# Mutations at a nanobody interface with a Bernardetia SnoaL-like protein

## The starting complex

The starting design is a nanobody (VHH) set against a SnoaL-like domain-containing protein from Bernardetia. All structures and binding effects here are model predictions, and experiments might show otherwise. Numbering is sequential along each chain.

Target sequence: MEESEKKSITDFSLLHKNKEQTIQKRIELLYNSMSFSEGVEPNWSSFYDCFTSSAQFINANLDAPMCLDVHTFAQVLQNQIKEHSIPQLFTQEVSHRTQIFGKIAQRFSVFANKIELDGEPTTQGINSIQLICAKGNWLIQSISWYNERTDDKIPTMFL

Starting nanobody: QVQLQESGGGLVQAGGSLRLSCAASGRTDSIYNMGWFRKAPGKEREFVAAINLIRDTTYYADSVKGRFAFSRDNAKNTVYLQMNSLKPEDTAVYYCVAVATDEFVSPSGLPIRYWGQGTQVTVSS

CDR3 supplies most of the interface. Its backbone hydrogen-bonds to target strands, while its Leu110 rests against the target's Leu77, Gln80 and Ile86. CDR2 meets the loop around target Glu148, and Tyr32 of CDR1 touches target Thr123. Each trial is compared with the parent sequence, the best design up to that point.

## CDR1 and the charged contacts

Trial 1, R55G+R113W, is predicted to be deleterious. In CDR2, Arg55 forms a salt bridge with target Glu148 and a hydrogen bond to the backbone of target Ile154; glycine keeps neither. In CDR3, tryptophan exchanges the salt bridge between Arg113 and target Glu116 for nonpolar contact with target Ile86 and Pro87. The pose also shifts, and the cost cannot be assigned to either mutation alone.

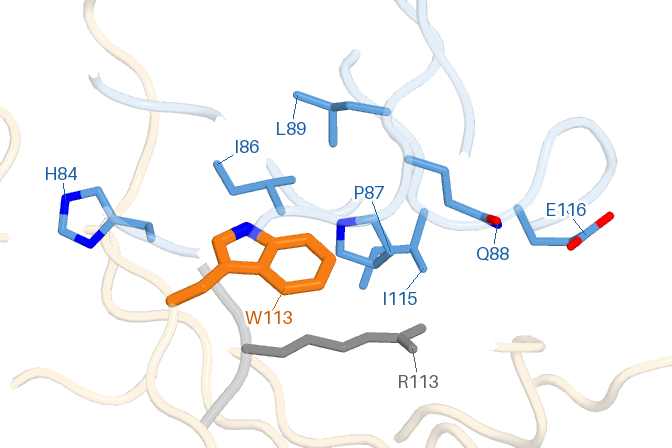
R113W near target Ile86, Pro87 and Glu116, with the old side chain gray, the new one orange and target residues blue. Each close-up shows one of several predicted models, with close polar atoms joined by dashes; the discussion ignores those that don't recur across predictions.

In trial 2, Y32R is predicted to be neutral, so the parent sequence stays. The CDR1 arginine still touches target Thr123 and adds a hydrogen bond to the backbone of target Glu148. Repulsion from the target's nearby Arg149 may cancel that gain.

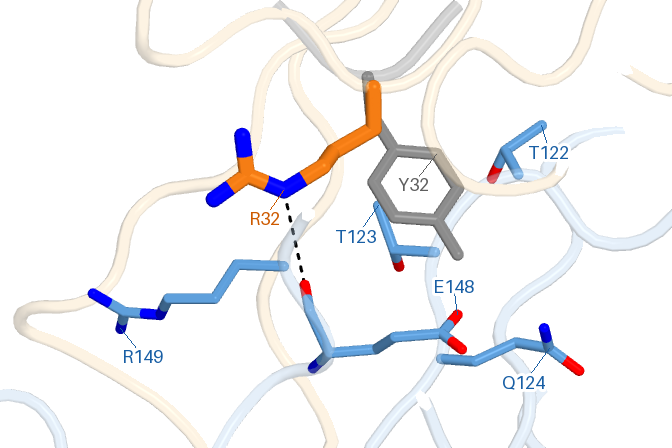
Y32R with target Thr123, Glu148 and Arg149.

Trial 3 introduces R55N+E103Y and is predicted to bind worse. The shorter Asn55 has no lasting contact with the target. In CDR3, Tyr103 hydrogen-bonds to target Asn61 but gives up the links Glu103 made to target Asn59 and Arg149. The binder's Asp29 pairs with that arginine instead, apparently without making up the losses.

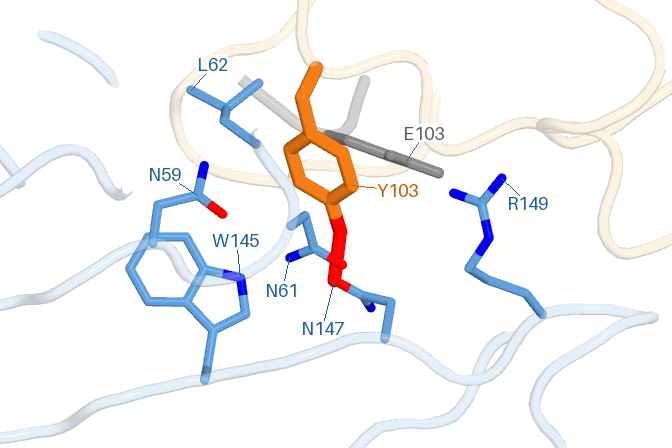
E103Y with target Asn59, Asn61 and Arg149.

Y32W+R113N, trial 4, is predicted to be strongly deleterious. The model cannot place this binder reliably, so its contacts offer no explanation. Extra bulk beside target Thr123 and removal of the charge facing target Glu116 are both possible causes.

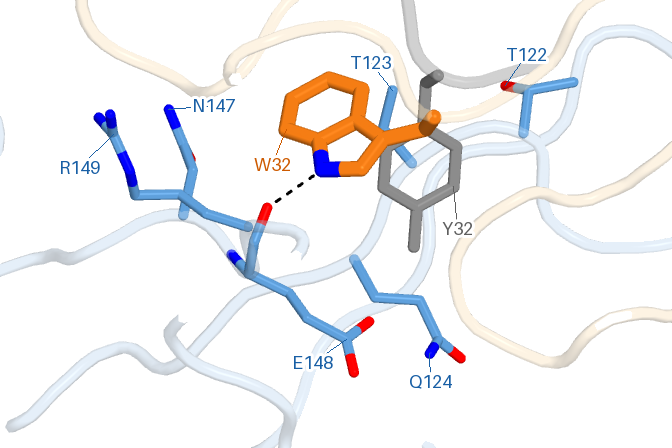
Y32W with target Thr123, Glu148 and Arg149.

## CDR3 along the target strands

Trial 5, Y32N+E103P, is predicted to be beneficial and becomes the parent sequence. Asn32 only grazes target Thr123 and Glu148. Pro103 loses the salt bridge to target Arg149 but retains contact with target Asn61 and a backbone hydrogen bond to target Asn59. Elsewhere, the binder's Arg113 gains a salt bridge to target Glu120. Proline restricts backbone motion and may steady CDR3, although this trial does not separate the mutations.

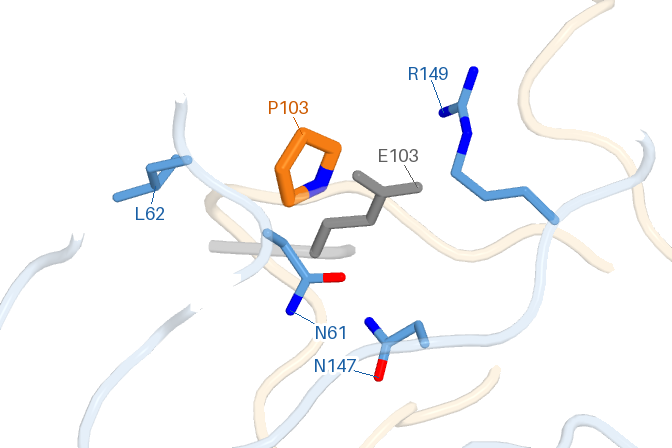
E103P with target Asn61, Leu62 and Arg149.

With T101Y in trial 6, the design is predicted to bind better, and the mutation is carried forward. Thr101 touched target Thr123, whereas tyrosine hydrogen-bonds to target Asn59 and lies against target Asn61 and Asn147. A broad ring with a polar tip seems well suited to this amide-rich patch. The pose shifts too, bringing the binder's Val99 onto target Ile115 and releasing the bond between its Pro103 and target Asn59.

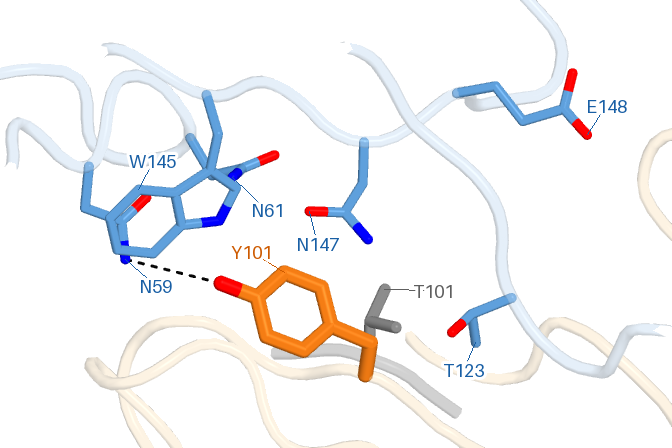
T101Y with target Asn59, Asn61, Thr123 and Asn147.

Trial 7 tests P107M+G109L, which is predicted to be deleterious. Met107 reaches target Leu68 but loses proline's backbone bond to target Asn59. Leu109 contacts the target's Phe73, Val76, Leu77 and Trp145, where glycine made little contact. These hydrophobic additions appear to disturb CDR3, since its Tyr101 and Ser108 lose hydrogen bonds to target Asn59 and Gln80, respectively.

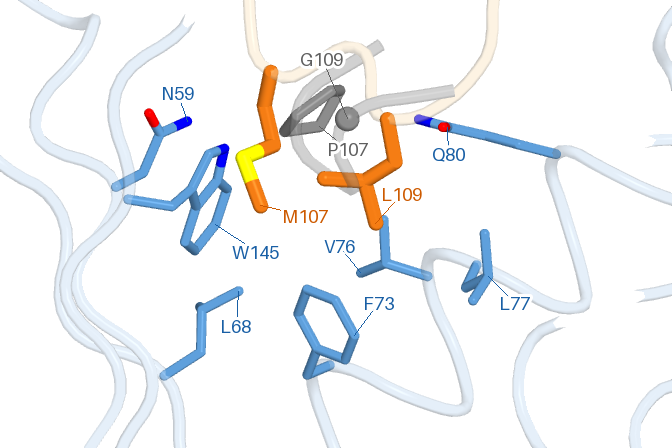
P107M+G109L with target Leu68, Phe73, Leu77, Gln80 and Trp145.

G109L alone, in trial 8, is predicted to bind much worse. This time the leucine settles against target Asn61 and Asn147, the patch used by the binder's Tyr101, which loses its hold on target Asn59 and Asn61. Both Leu109 variants thus disrupt the tyrosine, suggesting that the loop depends on glycine's small size or backbone freedom.

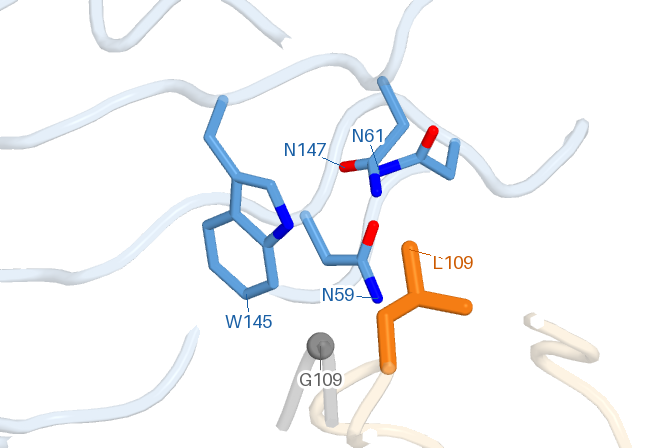
G109L with target Asn59, Asn61, Trp145 and Asn147.

## CDR2 and the flanks of CDR3

For R55N+Y59R in trial 9, the predicted effect is strongly deleterious. Asn55 again lacks arginine's links to target Glu148 and Ile154. Also in CDR2, Arg59 bonds to the backbone of target Gly119, replacing tyrosine's contact with target Glu120. The binder's Tyr101 loses its hydrogen bond as well, so the disturbance seems to spread into CDR3.

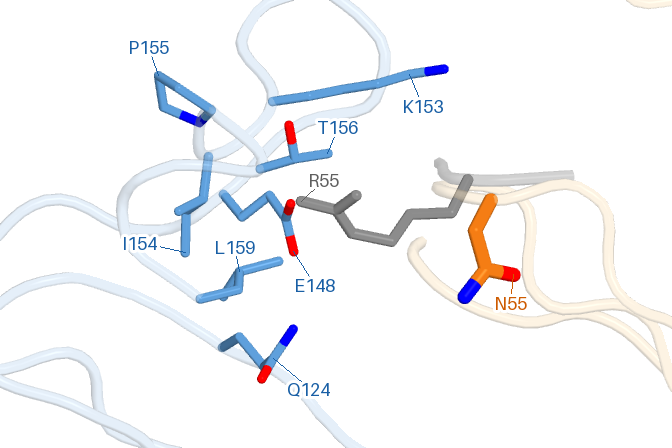
R55N with target Glu148, Ile154 and Leu159.

Trial 10, L110Q+I112F, is predicted to bind worse. Leu110 sits among the target's Phe36, Leu77, Gln80, Ile81 and Ile86, and glutamine retains only Phe36 and Gln80. Phe112 leaves target His84, which isoleucine touched, and just brushes target Ile86. A polar amide is plausibly a poor match for the largely hydrophobic pocket, though either mutation could contribute.

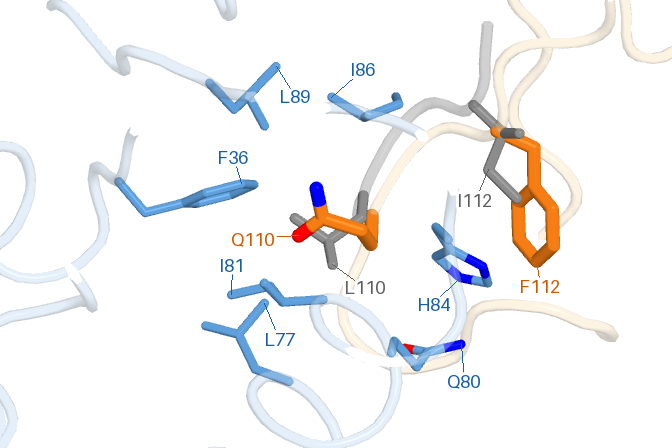
L110Q+I112F with target Phe36, Leu77, Ile81, His84 and Ile86.

Trial 11 restores the original glutamate through P103E and is predicted to be deleterious. Glu103 keeps proline's contact with target Leu62, loses target Asn61 and does not recover its former salt bridge. The binder's Tyr101 and Ser108 also lose hydrogen bonds. This isolates a preference for proline in the present loop, consistent with a role in holding its shape.

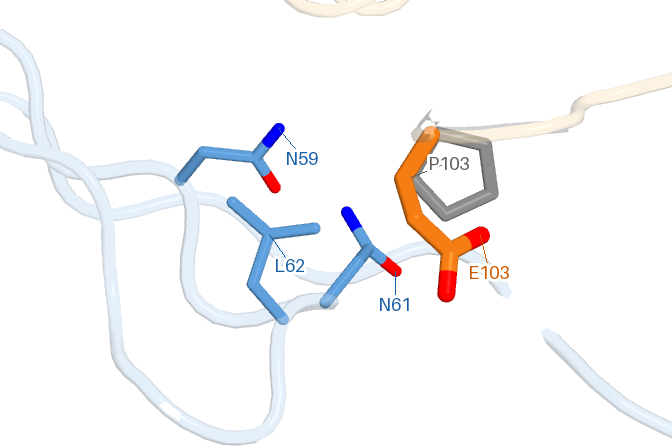
P103E with target Asn59, Asn61 and Leu62.

The design carrying R55L, trial 12, is predicted to bind worse. Leucine can neither pair with target Glu148 nor donate a side-chain hydrogen bond to target Ile154, and it merely skims the acidic surface. With no other mutation present, the result points to arginine's polar interactions.

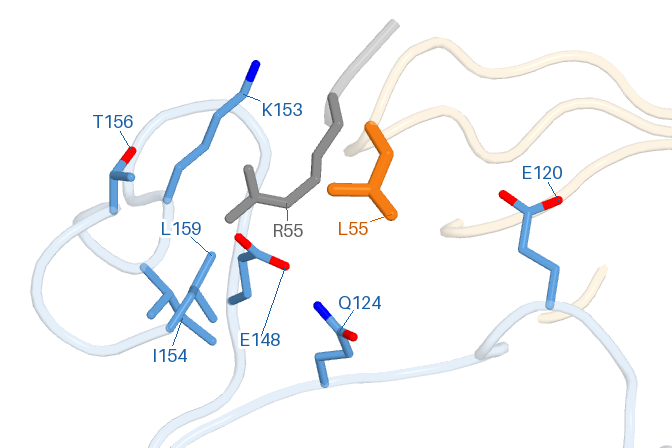
R55L with target Glu120, Glu148 and Ile154.

In trial 13, the CDR2 mutation I54T is predicted to be deleterious. Threonine still touches target Glu148 and Arg149 but loses both the packing and the backbone hydrogen bond that Ile54 has with target Lys153. The larger isoleucine probably fits better against the aliphatic stems of these charged residues.

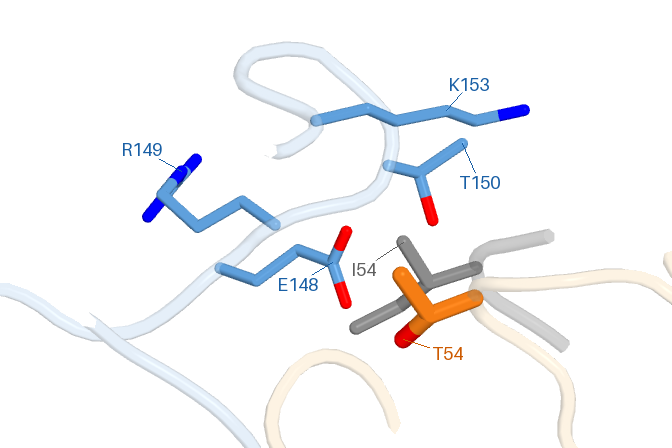
I54T with target Glu148, Arg149 and Lys153.

Binding is predicted to be worse with L110F in trial 14. The ring stays against the target's Leu77, Gln80 and Ile81, but trades target Phe36 and Ile86 for His84 and Leu89. Hydrophobicity alone appears insufficient, and leucine's branched shape may suit the pocket better.

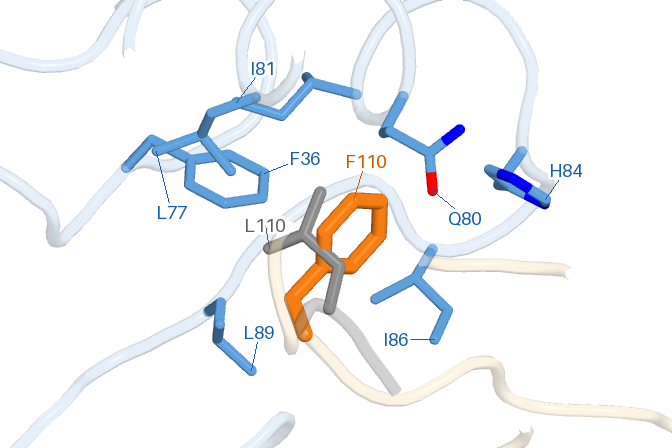
L110F with target Phe36, Leu77, His84, Ile86 and Leu89.

Trial 15 makes the mutation R55K, which is predicted to be deleterious. Lysine preserves the salt bridge with target Glu148, but hydrogen-bonds to target Gln124 instead of the Ile154 backbone. Charge is therefore probably only part of the requirement, since arginine's longer, forked side chain can serve both original partners at once.

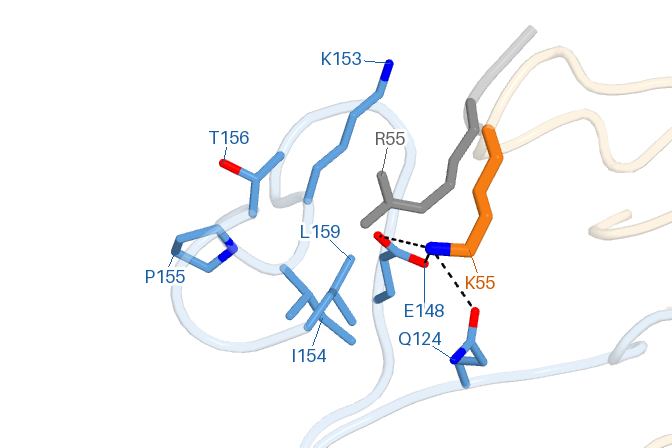
R55K with target Gln124, Glu148 and Ile154.

Y101M+P107L, trial 16, is predicted to be neutral and is not carried forward. Met101 touches target Thr123 and Asn147 but lacks tyrosine's hydrogen bond to target Asn59. Leu107 keeps proline's contacts with target Asn59 and Met66 and adds a backbone bond to target Gln80. The effects may offset each other, but neither is tested alone.

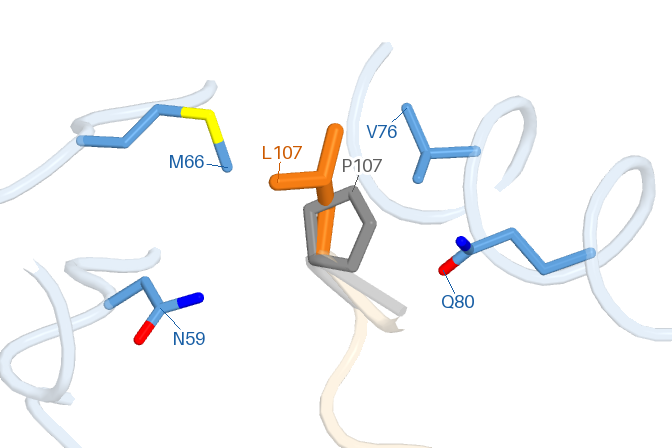
P107L with target Asn59, Met66, Val76 and Gln80.

Trial 17 combines L53T+R55N and is predicted to bind worse. CDR2 position 53 only grazes target Thr150 with either side chain, while Asn55 once more lacks the links to target Glu148 and Ile154. Removing arginine is the likelier cause, in line with the single substitutions there.

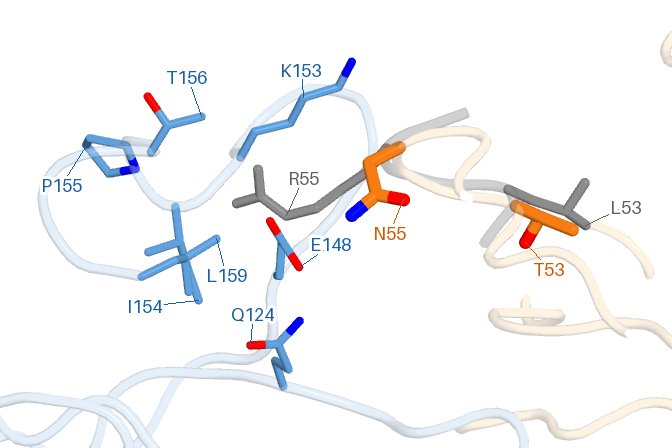
L53T+R55N with target Glu148, Lys153 and Ile154.

In trial 18, A100G+I112V is predicted to be beneficial and becomes the parent sequence. Both CDR3 residues get smaller. Gly100 brushes target Thr123, where alanine had no lasting contact, and Val112 gives up isoleucine's contact with target His84. The binder's Pro111 newly meets target Asn113. The contacts do not clearly explain the gain, though less bulk may let the loop settle.

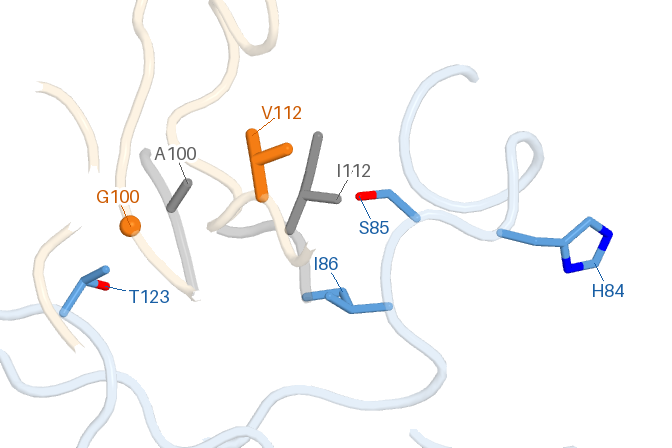
A100G+I112V with target His84, Ile86 and Thr123.

## The resulting interface

The best design overall carries Y32N+A100G+T101Y+E103P+I112V. It is predicted to bind far better than the starting nanobody, and its interface is modelled with confidence.

Final nanobody: QVQLQESGGGLVQAGGSLRLSCAASGRTDSINNMGWFRKAPGKEREFVAAINLIRDTTYYADSVKGRFAFSRDNAKNTVYLQMNSLKPEDTAVYYCVAVGYDPFVSPSGLPVRYWGQGTQVTVSS

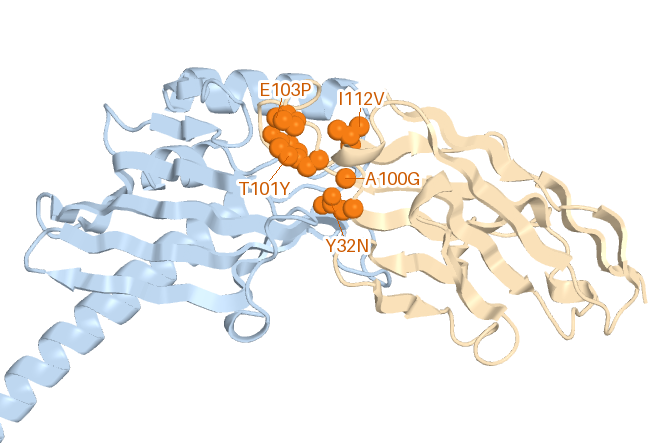
The whole final complex, with the target pale blue, the binder pale orange and side chains that differ from the start as orange spheres.

The predictions favor a CDR2 with arginine at position 55, linking target Glu148 and the Ile154 backbone, and isoleucine at 54 against the same target loop. In CDR3, they favor tyrosine at 101 on the target's Asn59, Asn61 and Asn147, proline at 103, glycine at 109, and leucine at 110 in the pocket lined by target Phe36, Leu77, Ile81 and Ile86. The binder's residues 105, 106 and 108 hydrogen-bond to target Gln80, and its Arg113 pairs with target Glu116, though these contributions are not isolated. Smaller residues at binder positions 32, 100 and 112 are favored only as parts of paired mutations.

The predictions disfavor replacing the binder's Arg55, even with lysine, placing threonine at 54, restoring glutamate at 103, enlarging 109 to leucine, or substituting phenylalanine at 110. Added hydrophobic contact appears to be a poor trade when it costs CDR3 its hydrogen bonds to the target.